# Side-chain substitutions in a minibinder against PTS fructose transporter subunit IIB

The starting design was a helical minibinder of 74 residues, directed at subunit IIB of a PTS fructose transporter from Bacillota.

Target sequence: MMIVAVTGCMMGIAHSHMAAAALKKIAEGRGFQIAVEVQGGIGISYELKPEDIEKADLVIIASDIKIKKEDRFAGKPVCKVKVAEAVKQPGRVLDKGLELLNKWRKDK

Starting binder: SRELRRALRELAPAAPSPADVRDVREFLEDAAGSEEGYDLARAFIRWLRENESDNPRVRRFARAFIRVLEAFLN

Computed backbone of the complex, before any changes:
Amino acid sequence: MMIVAVTGCMMGIAHSHMAAAALKKIAEGRGFQIAVEVQGGIGISYELKPEDIEKADLVIIASDIKIKKEDRFAGKPVCKVKVAEAVKQPGRVLDKGLELLNKWRKDK
Amino acid sequence: SRELRRALRELAPAAPSPADVRDVREFLEDAAGSEEGYDLARAFIRWLRENESDNPRVRRFARAFIRVLEAFLN
Repeated sequence: MMIVAVTGCMMGIAHSHMAAAALKKIAEGRGFQIAVEVQGGIGISYELKPEDIEKADLVIIASDIKIKKEDRFAGKPVCKVKVAEAVKQPGRVLDKGLELLNKWRKDK
Repeated sequence: SRELRRALRELAPAAPSPADVRDVREFLEDAAGSEEGYDLARAFIRWLRENESDNPRVRRFARAFIRVLEAFLN
């Protein structure tokens, strides 16, 4: 299982970095591979590699802003949540993403 | 602690926004006295050290944030 995530917040970088770290911790604790990109007013950090996006089974977008380059995820199941939810309840965010992935696979 | 107050004062000039300092303070307040909170703080340090940004402003913030988290965990 490969997950890619983008976190983003409007004014600063603290919330999006906390969300990135929280999602990575919970996903790896469950035995998943994950890569996380951070977007904000000062640009994109830790930009996702094209090969990781291609391999991704699930995309999580934890953002208070419209993220840039969202078209990279076309054709993949995308779970959208607010950045604060990923900081405070990363396990629930991952559960939501997995439920969405299950539905997406069944609809094929 | 006095080390934590000093680290928080040094965070402000490294933060791109005043919201960053407020968000860090809120995390620390919520996490204090909680093993889950201490585990998250350790996860934040680990992630920040393993994921170096190309942006010098992000790197400066990350270093200051690590010092805050380390002082918090002391």

The binder lay across a target helix and its neighboring loops. From binder helix 2, D20 hydrogen-bonded to the backbone of target I13 and A14, while D23 and F27 met target H15 and M18. From helix 3, F44 covered target M18 and A21, and W47 spanned target H17, A20, A21, K24 and Y46. The following binder loop made hydrogen bonds to target I42, S45 and Y46. Helix 4 set V58, F61 and F65 against a nonpolar stretch formed by target I13, A14, M18 and I42.

All structures and binding changes here were computed, and none was measured in the lab. Each design was made from, and compared with, the leading design at that point, called the reference.

## 1. D20→Y

Following D20→Y, the binder was predicted to bind much more weakly. The aspartate in helix 2 had rested against target G12 and A14 and hydrogen-bonded to the backbone of I13 and A14. Tyrosine gave no reliable model of the complex. A compact carboxylate suits backbone NH groups at the start of a helix, a role a bulky ring probably could not fill.

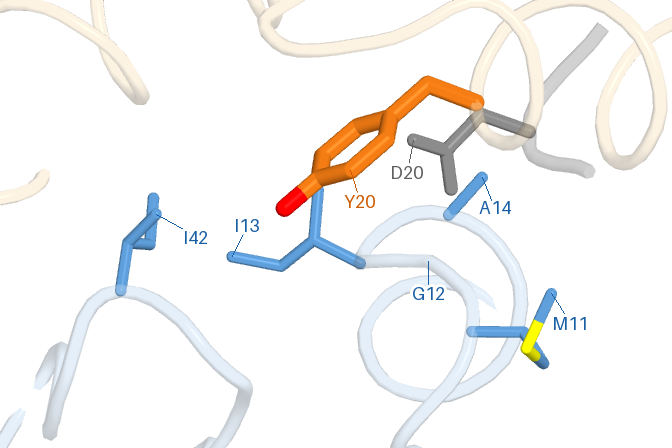
D20→Y beside target G12, I13 and A14, with the old side chain in gray, the new one in orange and target residues in blue. These views use one predicted model apiece and draw its polar contacts as dashes; the description keeps to bonds found in a majority of the models.

## 2. F61→Y

When introduced into helix 4, F61→Y greatly impaired predicted binding. Both rings lay against target I13 and A14, so the contacts did not explain the drop. The added hydroxyl may have been costly to bury in such nonpolar surroundings.

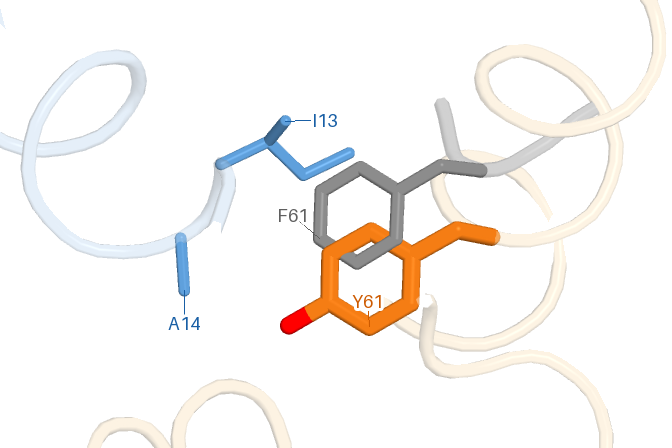
F61→Y with target I13 and A14.

## 3. S17→P

For S17→P, the computed verdict was strongly unfavorable. This serine, in the binder loop before helix 2, had only grazed target M11 and G12, yet with proline the binder could not be placed with any certainty. Proline may have distorted the backbone leading to binder D20.

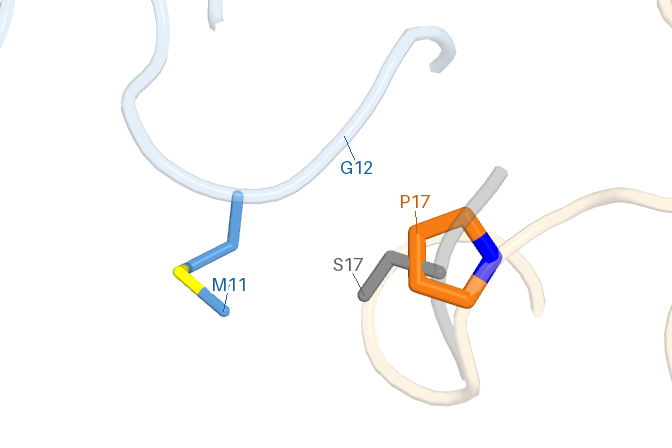
S17→P near target M11 and G12.

## 4. V58→S

The V58→S variant was predicted to be detrimental. Valine in helix 4 had nestled against target I13 and I42, whereas serine hydrogen-bonded to target H17 and S45. Target H17 also exchanged its contact with binder W47 for one with F61. The new hydrogen bonds apparently did not repay the lost hydrophobic packing.

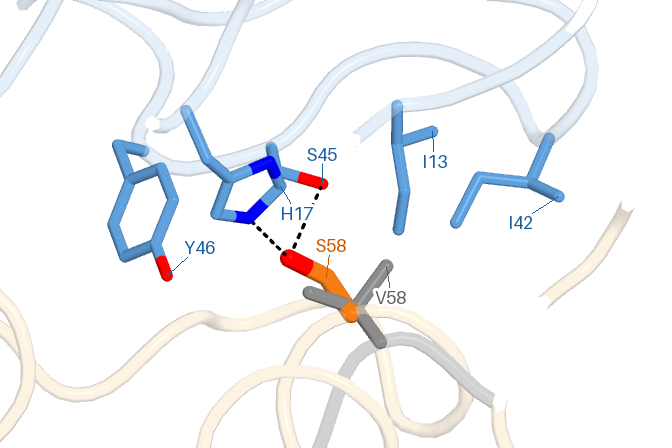
V58→S among target I13, H17, I42 and S45.

## 5. L40→T

After L40→T, modelled binding was about as strong as before. Leucine and threonine alike only brushed target K25, suggesting that this helix 3 position contributed little. The starting design remained the reference.

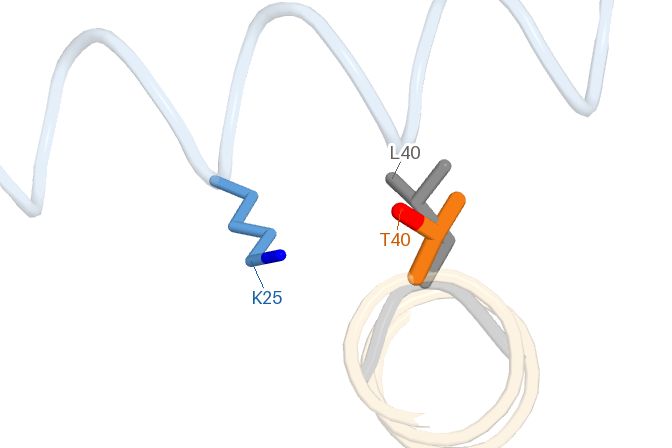
L40→T next to target K25.

## 6. A62→V

Introducing A62→V greatly improved predicted binding. Alanine in helix 4 had made no consistent contact with the target. Valine reached just far enough to skim target H17 and Y46, and binder L48 now leaned on H17. The larger side chain may have filled a gap and steadied its neighbors. This design became the reference.

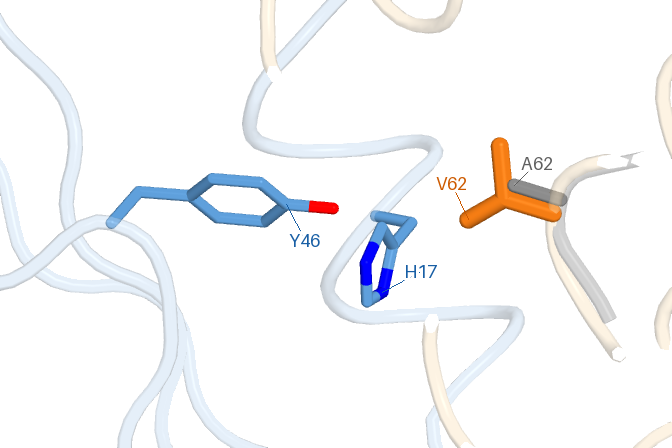
A62→V with target H17 and Y46.

## 7. A19→E

Looking at A19→E, the predicted effect was neutral. Alanine in helix 2 had sat against target M11, which glutamate only grazed. The position seemed exposed enough to tolerate a charge, but the substitution was not kept.

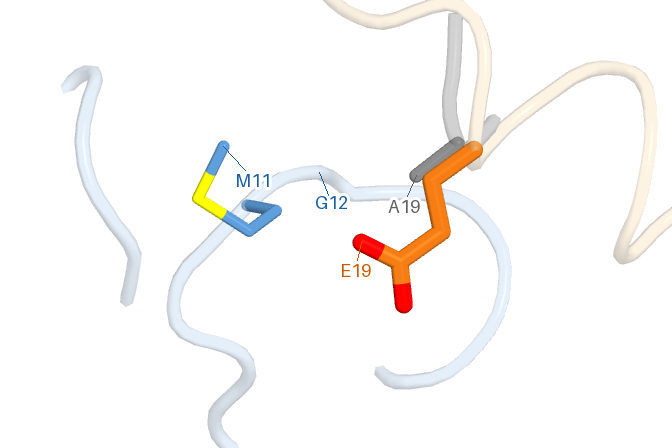
A19→E near target M11 and G12.

## 8. F61→L

The F61→L variant was computed to be highly detrimental. Leucine kept the contact with target I13 but lost A14. Together with the tyrosine result, this suggested that the site needed both the reach of a ring and an entirely nonpolar side chain.

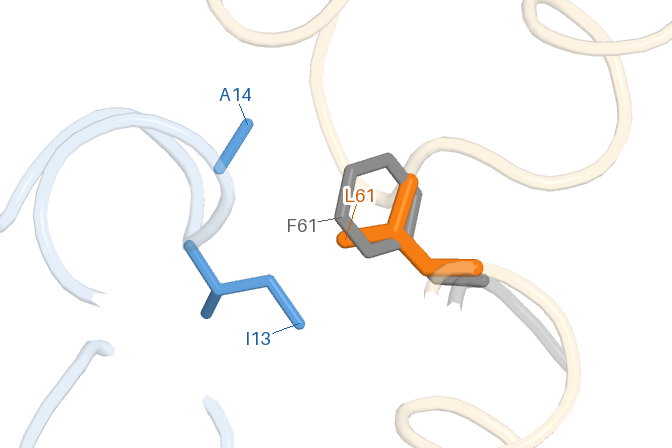
F61→L with target I13 and A14.

## 9. F65→V

With F65→V, the binder was expected to bind more weakly. Phenylalanine in helix 4 had covered target M18, while valine had no lasting target contact. Binder F44 replaced L48 against target H17. Valine was probably too short to reach the methionine, a good partner for aromatic rings.

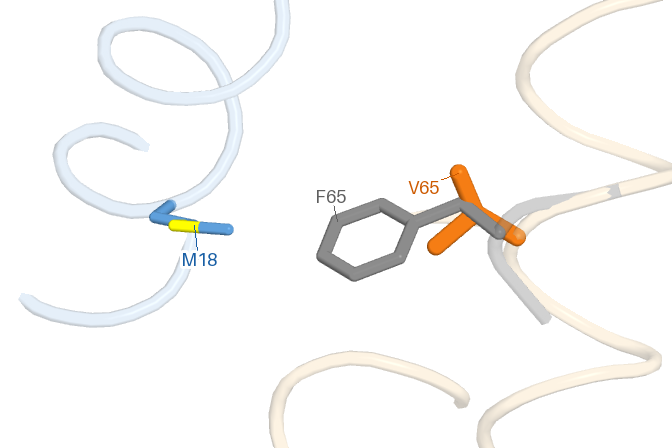
F65→V beside target M18.

## 10. W47→L

Placed in helix 3, W47→L impaired modelled binding. Leucine retained target A21 and K24 and added K25, but gave up H17, A20 and Y46. Binder E50 also came close to the like charge of target E28. Reduced coverage and that repulsion may both have contributed.

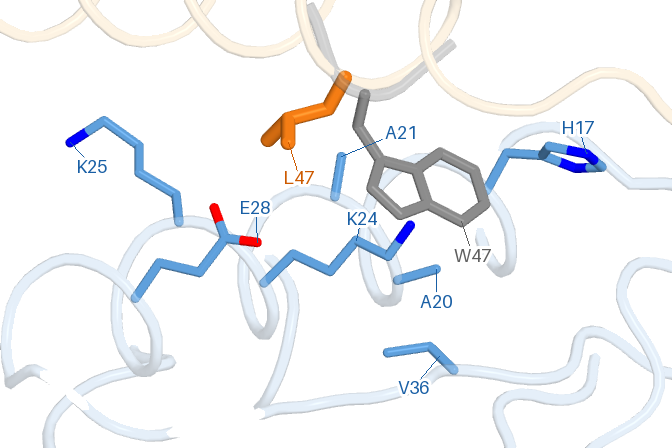
W47→L among target H17, A20, A21, K24, K25 and E28.

## 11. D20→H

The computed verdict on D20→H was strongly unfavorable. Aspartate had fitted against target G12, I13 and A14, hydrogen-bonding to the backbone of the last two, and histidine yielded no dependable binding arrangement. Although histidine can form hydrogen bonds, it shares tyrosine's likely drawbacks here: a ring and no carboxylate.

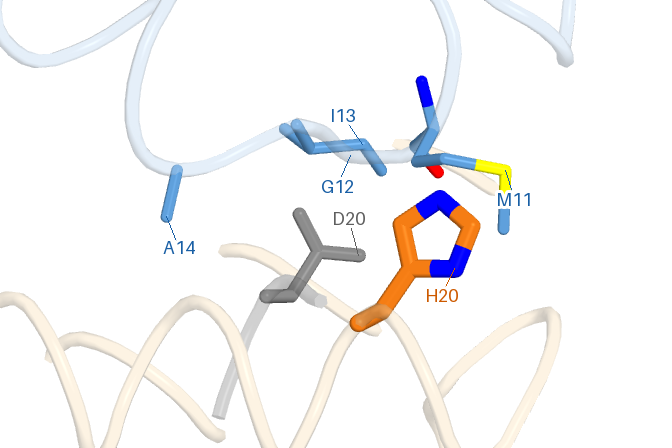
D20→H beside target G12, I13 and A14.

## 12. V58→Q

The V58→Q variant came out as highly detrimental in the predictions. Glutamine preserved valine's contacts with target I13 and I42, reached H17, and hydrogen-bonded to S45 and Y46. Binder N51 gained a backbone hydrogen bond to target Y46, but binder S53 and N55 lost their bonds to target S45 and I42. A polar group again seemed unwelcome, this time perhaps competing with the binder's own loop.

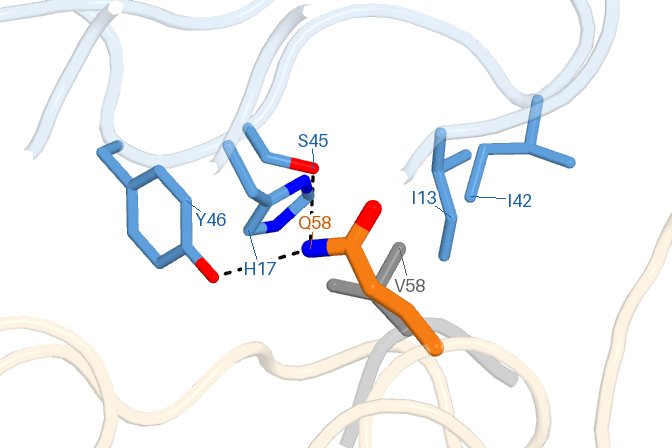
V58→Q among target I13, H17, I42, S45 and Y46.

## 13. E52→T

Following E52→T, the binder was predicted to bind more strongly. Both residues made only glancing contact with target Y46, leaving the gain unexplained by contacts. Threonine may have better supported the binder loop that carries N51, S53 and N55. It joined V62 in the new reference.

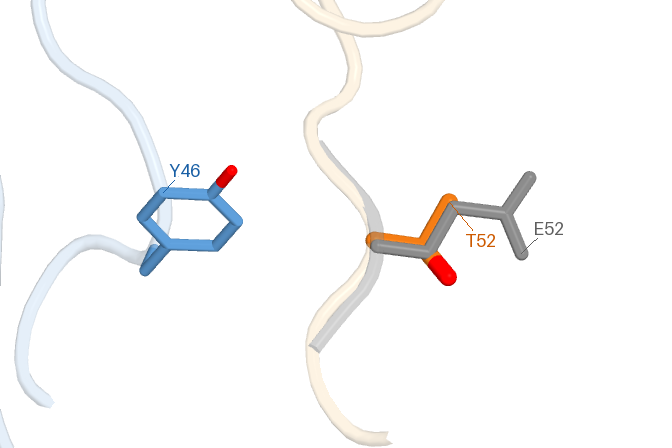
E52→T next to target Y46.

## 14. F44→R

When introduced into helix 3, F44→R severely impaired predicted binding. Phenylalanine had covered target M18, A21 and A22, and arginine retained only M18 and A21. These nonpolar residues offered nothing to balance a positive charge, which probably made arginine costly to bury.

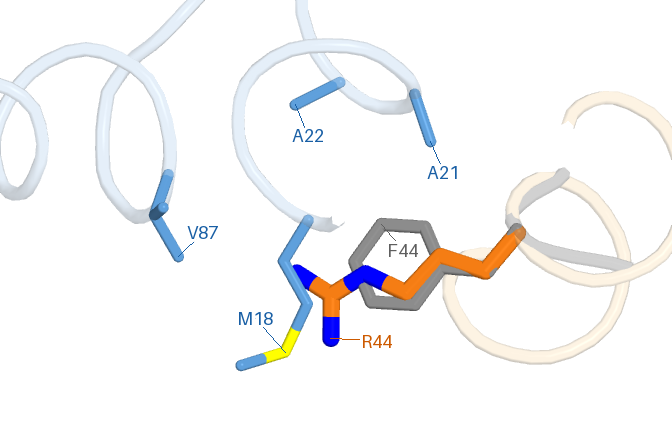
F44→R with target M18, A21 and A22.

## 15. F61→Y

For F61→Y, now alongside V62 and T52, the modelled verdict was again strongly unfavorable. Contacts with target I13 and A14 persisted, while binder R57 lost its contact with target I42. The repeat strengthened the inference that the hydroxyl was poorly accommodated.

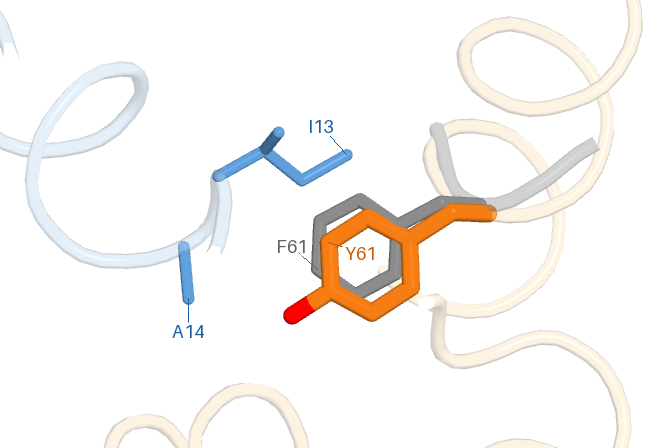
F61→Y with target I13 and A14.

## 16. V58→T

The V58→T variant was predicted to be highly detrimental. Threonine stayed against target I13 but lost I42. Because it nearly matches valine in shape, with a hydroxyl in place of a methyl, polarity was the likeliest problem, as with serine and glutamine.

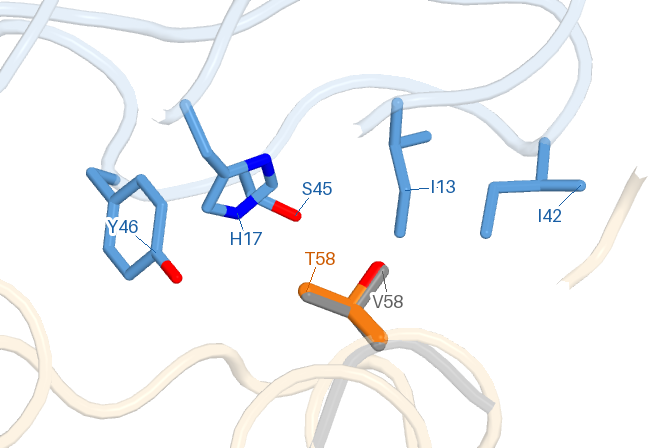
V58→T among target I13, H17 and I42.

## 17. D20→Y

With D20→Y in the current reference, expected binding was once more far weaker. No credible docked structure emerged. The gains at binder positions 52 and 62 apparently could not replace aspartate's hydrogen bonds to the backbone of target I13 and A14.

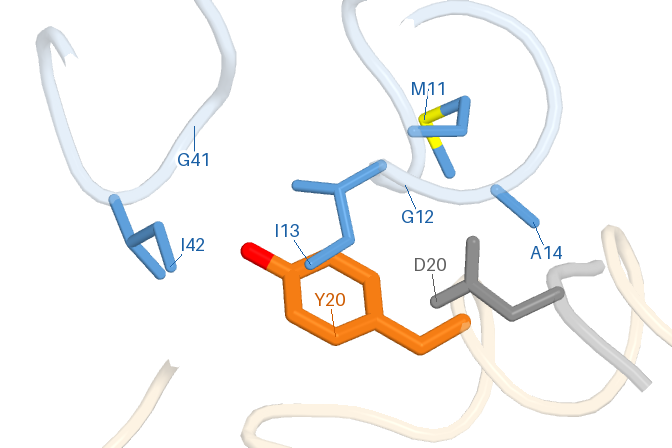
D20→Y beside target G12, I13 and A14.

## 18. W47→F

Introducing W47→F improved predicted binding. Tryptophan in this reference touched target A20, A21, K24 and Y46, and phenylalanine touched the same residues. The contacts therefore gave no reason for the gain, though the smaller, wholly nonpolar ring may have fitted more comfortably. F47 was carried forward in the new reference.

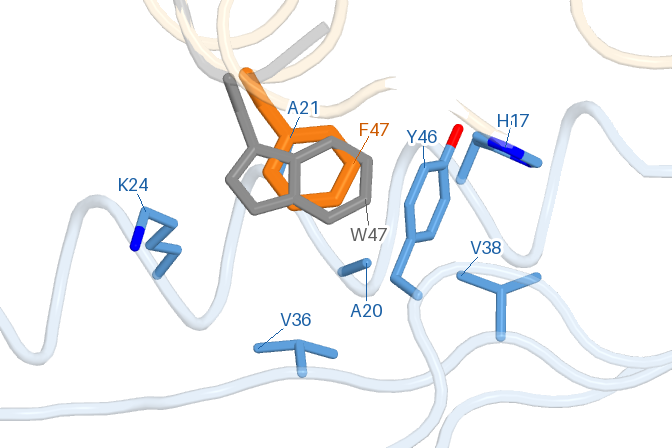
W47→F among target A20, A21, K24 and Y46.

## 19. F47→I

Looking at F47→I, the computed verdict was unfavorable. Like leucine, isoleucine met target A21, K24 and K25 but missed A20 and Y46. Binder F44 gained contact with target A22, binder R46 formed a salt bridge with target E28, and binder N51 hydrogen-bonded to target K24. These additions seemingly could not make up for the surface an aromatic ring had covered.

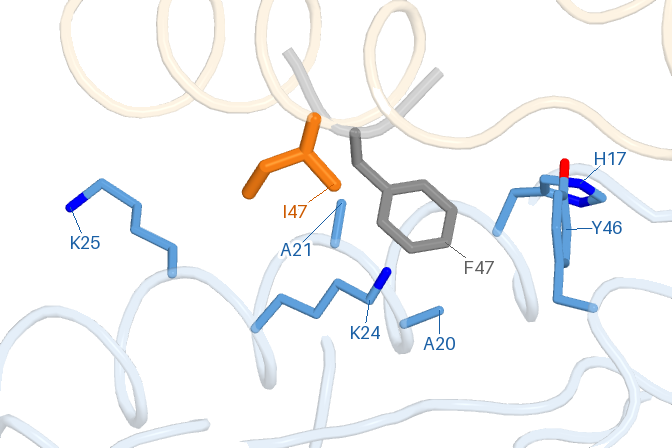
F47→I among target A20, A21, K24, K25 and Y46.

## The final design

The best overall was design 18, carrying W47→F + E52→T + A62→V. It had a confidently modelled interface and was predicted to bind far better than the starting design.

Final binder: SRELRRALRELAPAAPSPADVRDVREFLEDAAGSEEGYDLARAFIRFLRENTSDNPRVRRFVRAFIRVLEAFLN

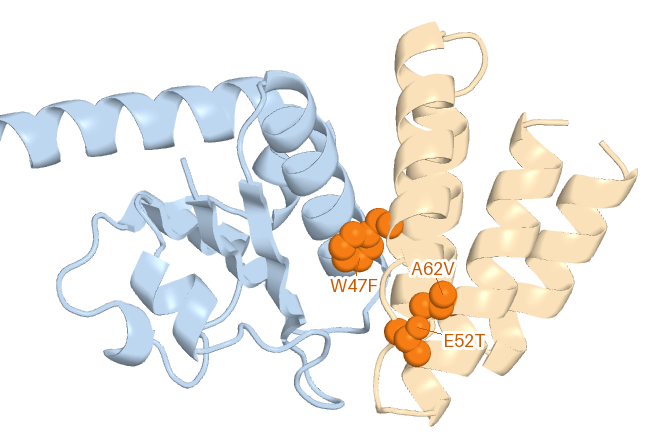
The final complex, with the target in pale blue, the binder in pale orange and side chains that differ from the start as orange spheres.

## What this target wants from a binder

The predictions favored a polar anchor beside a broad hydrophobic face. The anchor was binder D20, bonded to the backbone of target I13 and A14. The face needed a nonpolar side chain at binder position 58, with valine bridging target I13 and I42, and phenylalanines at 61 over target I13 and A14, at 44 over M18 and A21, and at 65 over M18. Binder position 47 favored an aromatic ring reaching target A20 and Y46, preferably phenylalanine.

Around that core, the predictions favored valine at binder position 62 and threonine at 52, beside the S53 and N55 hydrogen bonds to target S45 and I42. Binder positions 19 and 40 each tolerated the polar residue tried.

The changes to avoid, according to the predictions, were tyrosine or histidine at binder position 20, proline at 17, polar or charged groups at 44, 58 and 61, and smaller aliphatic side chains at 47, 61 and 65. Extra hydrogen bonds did not compensate for disturbing the hydrophobic face.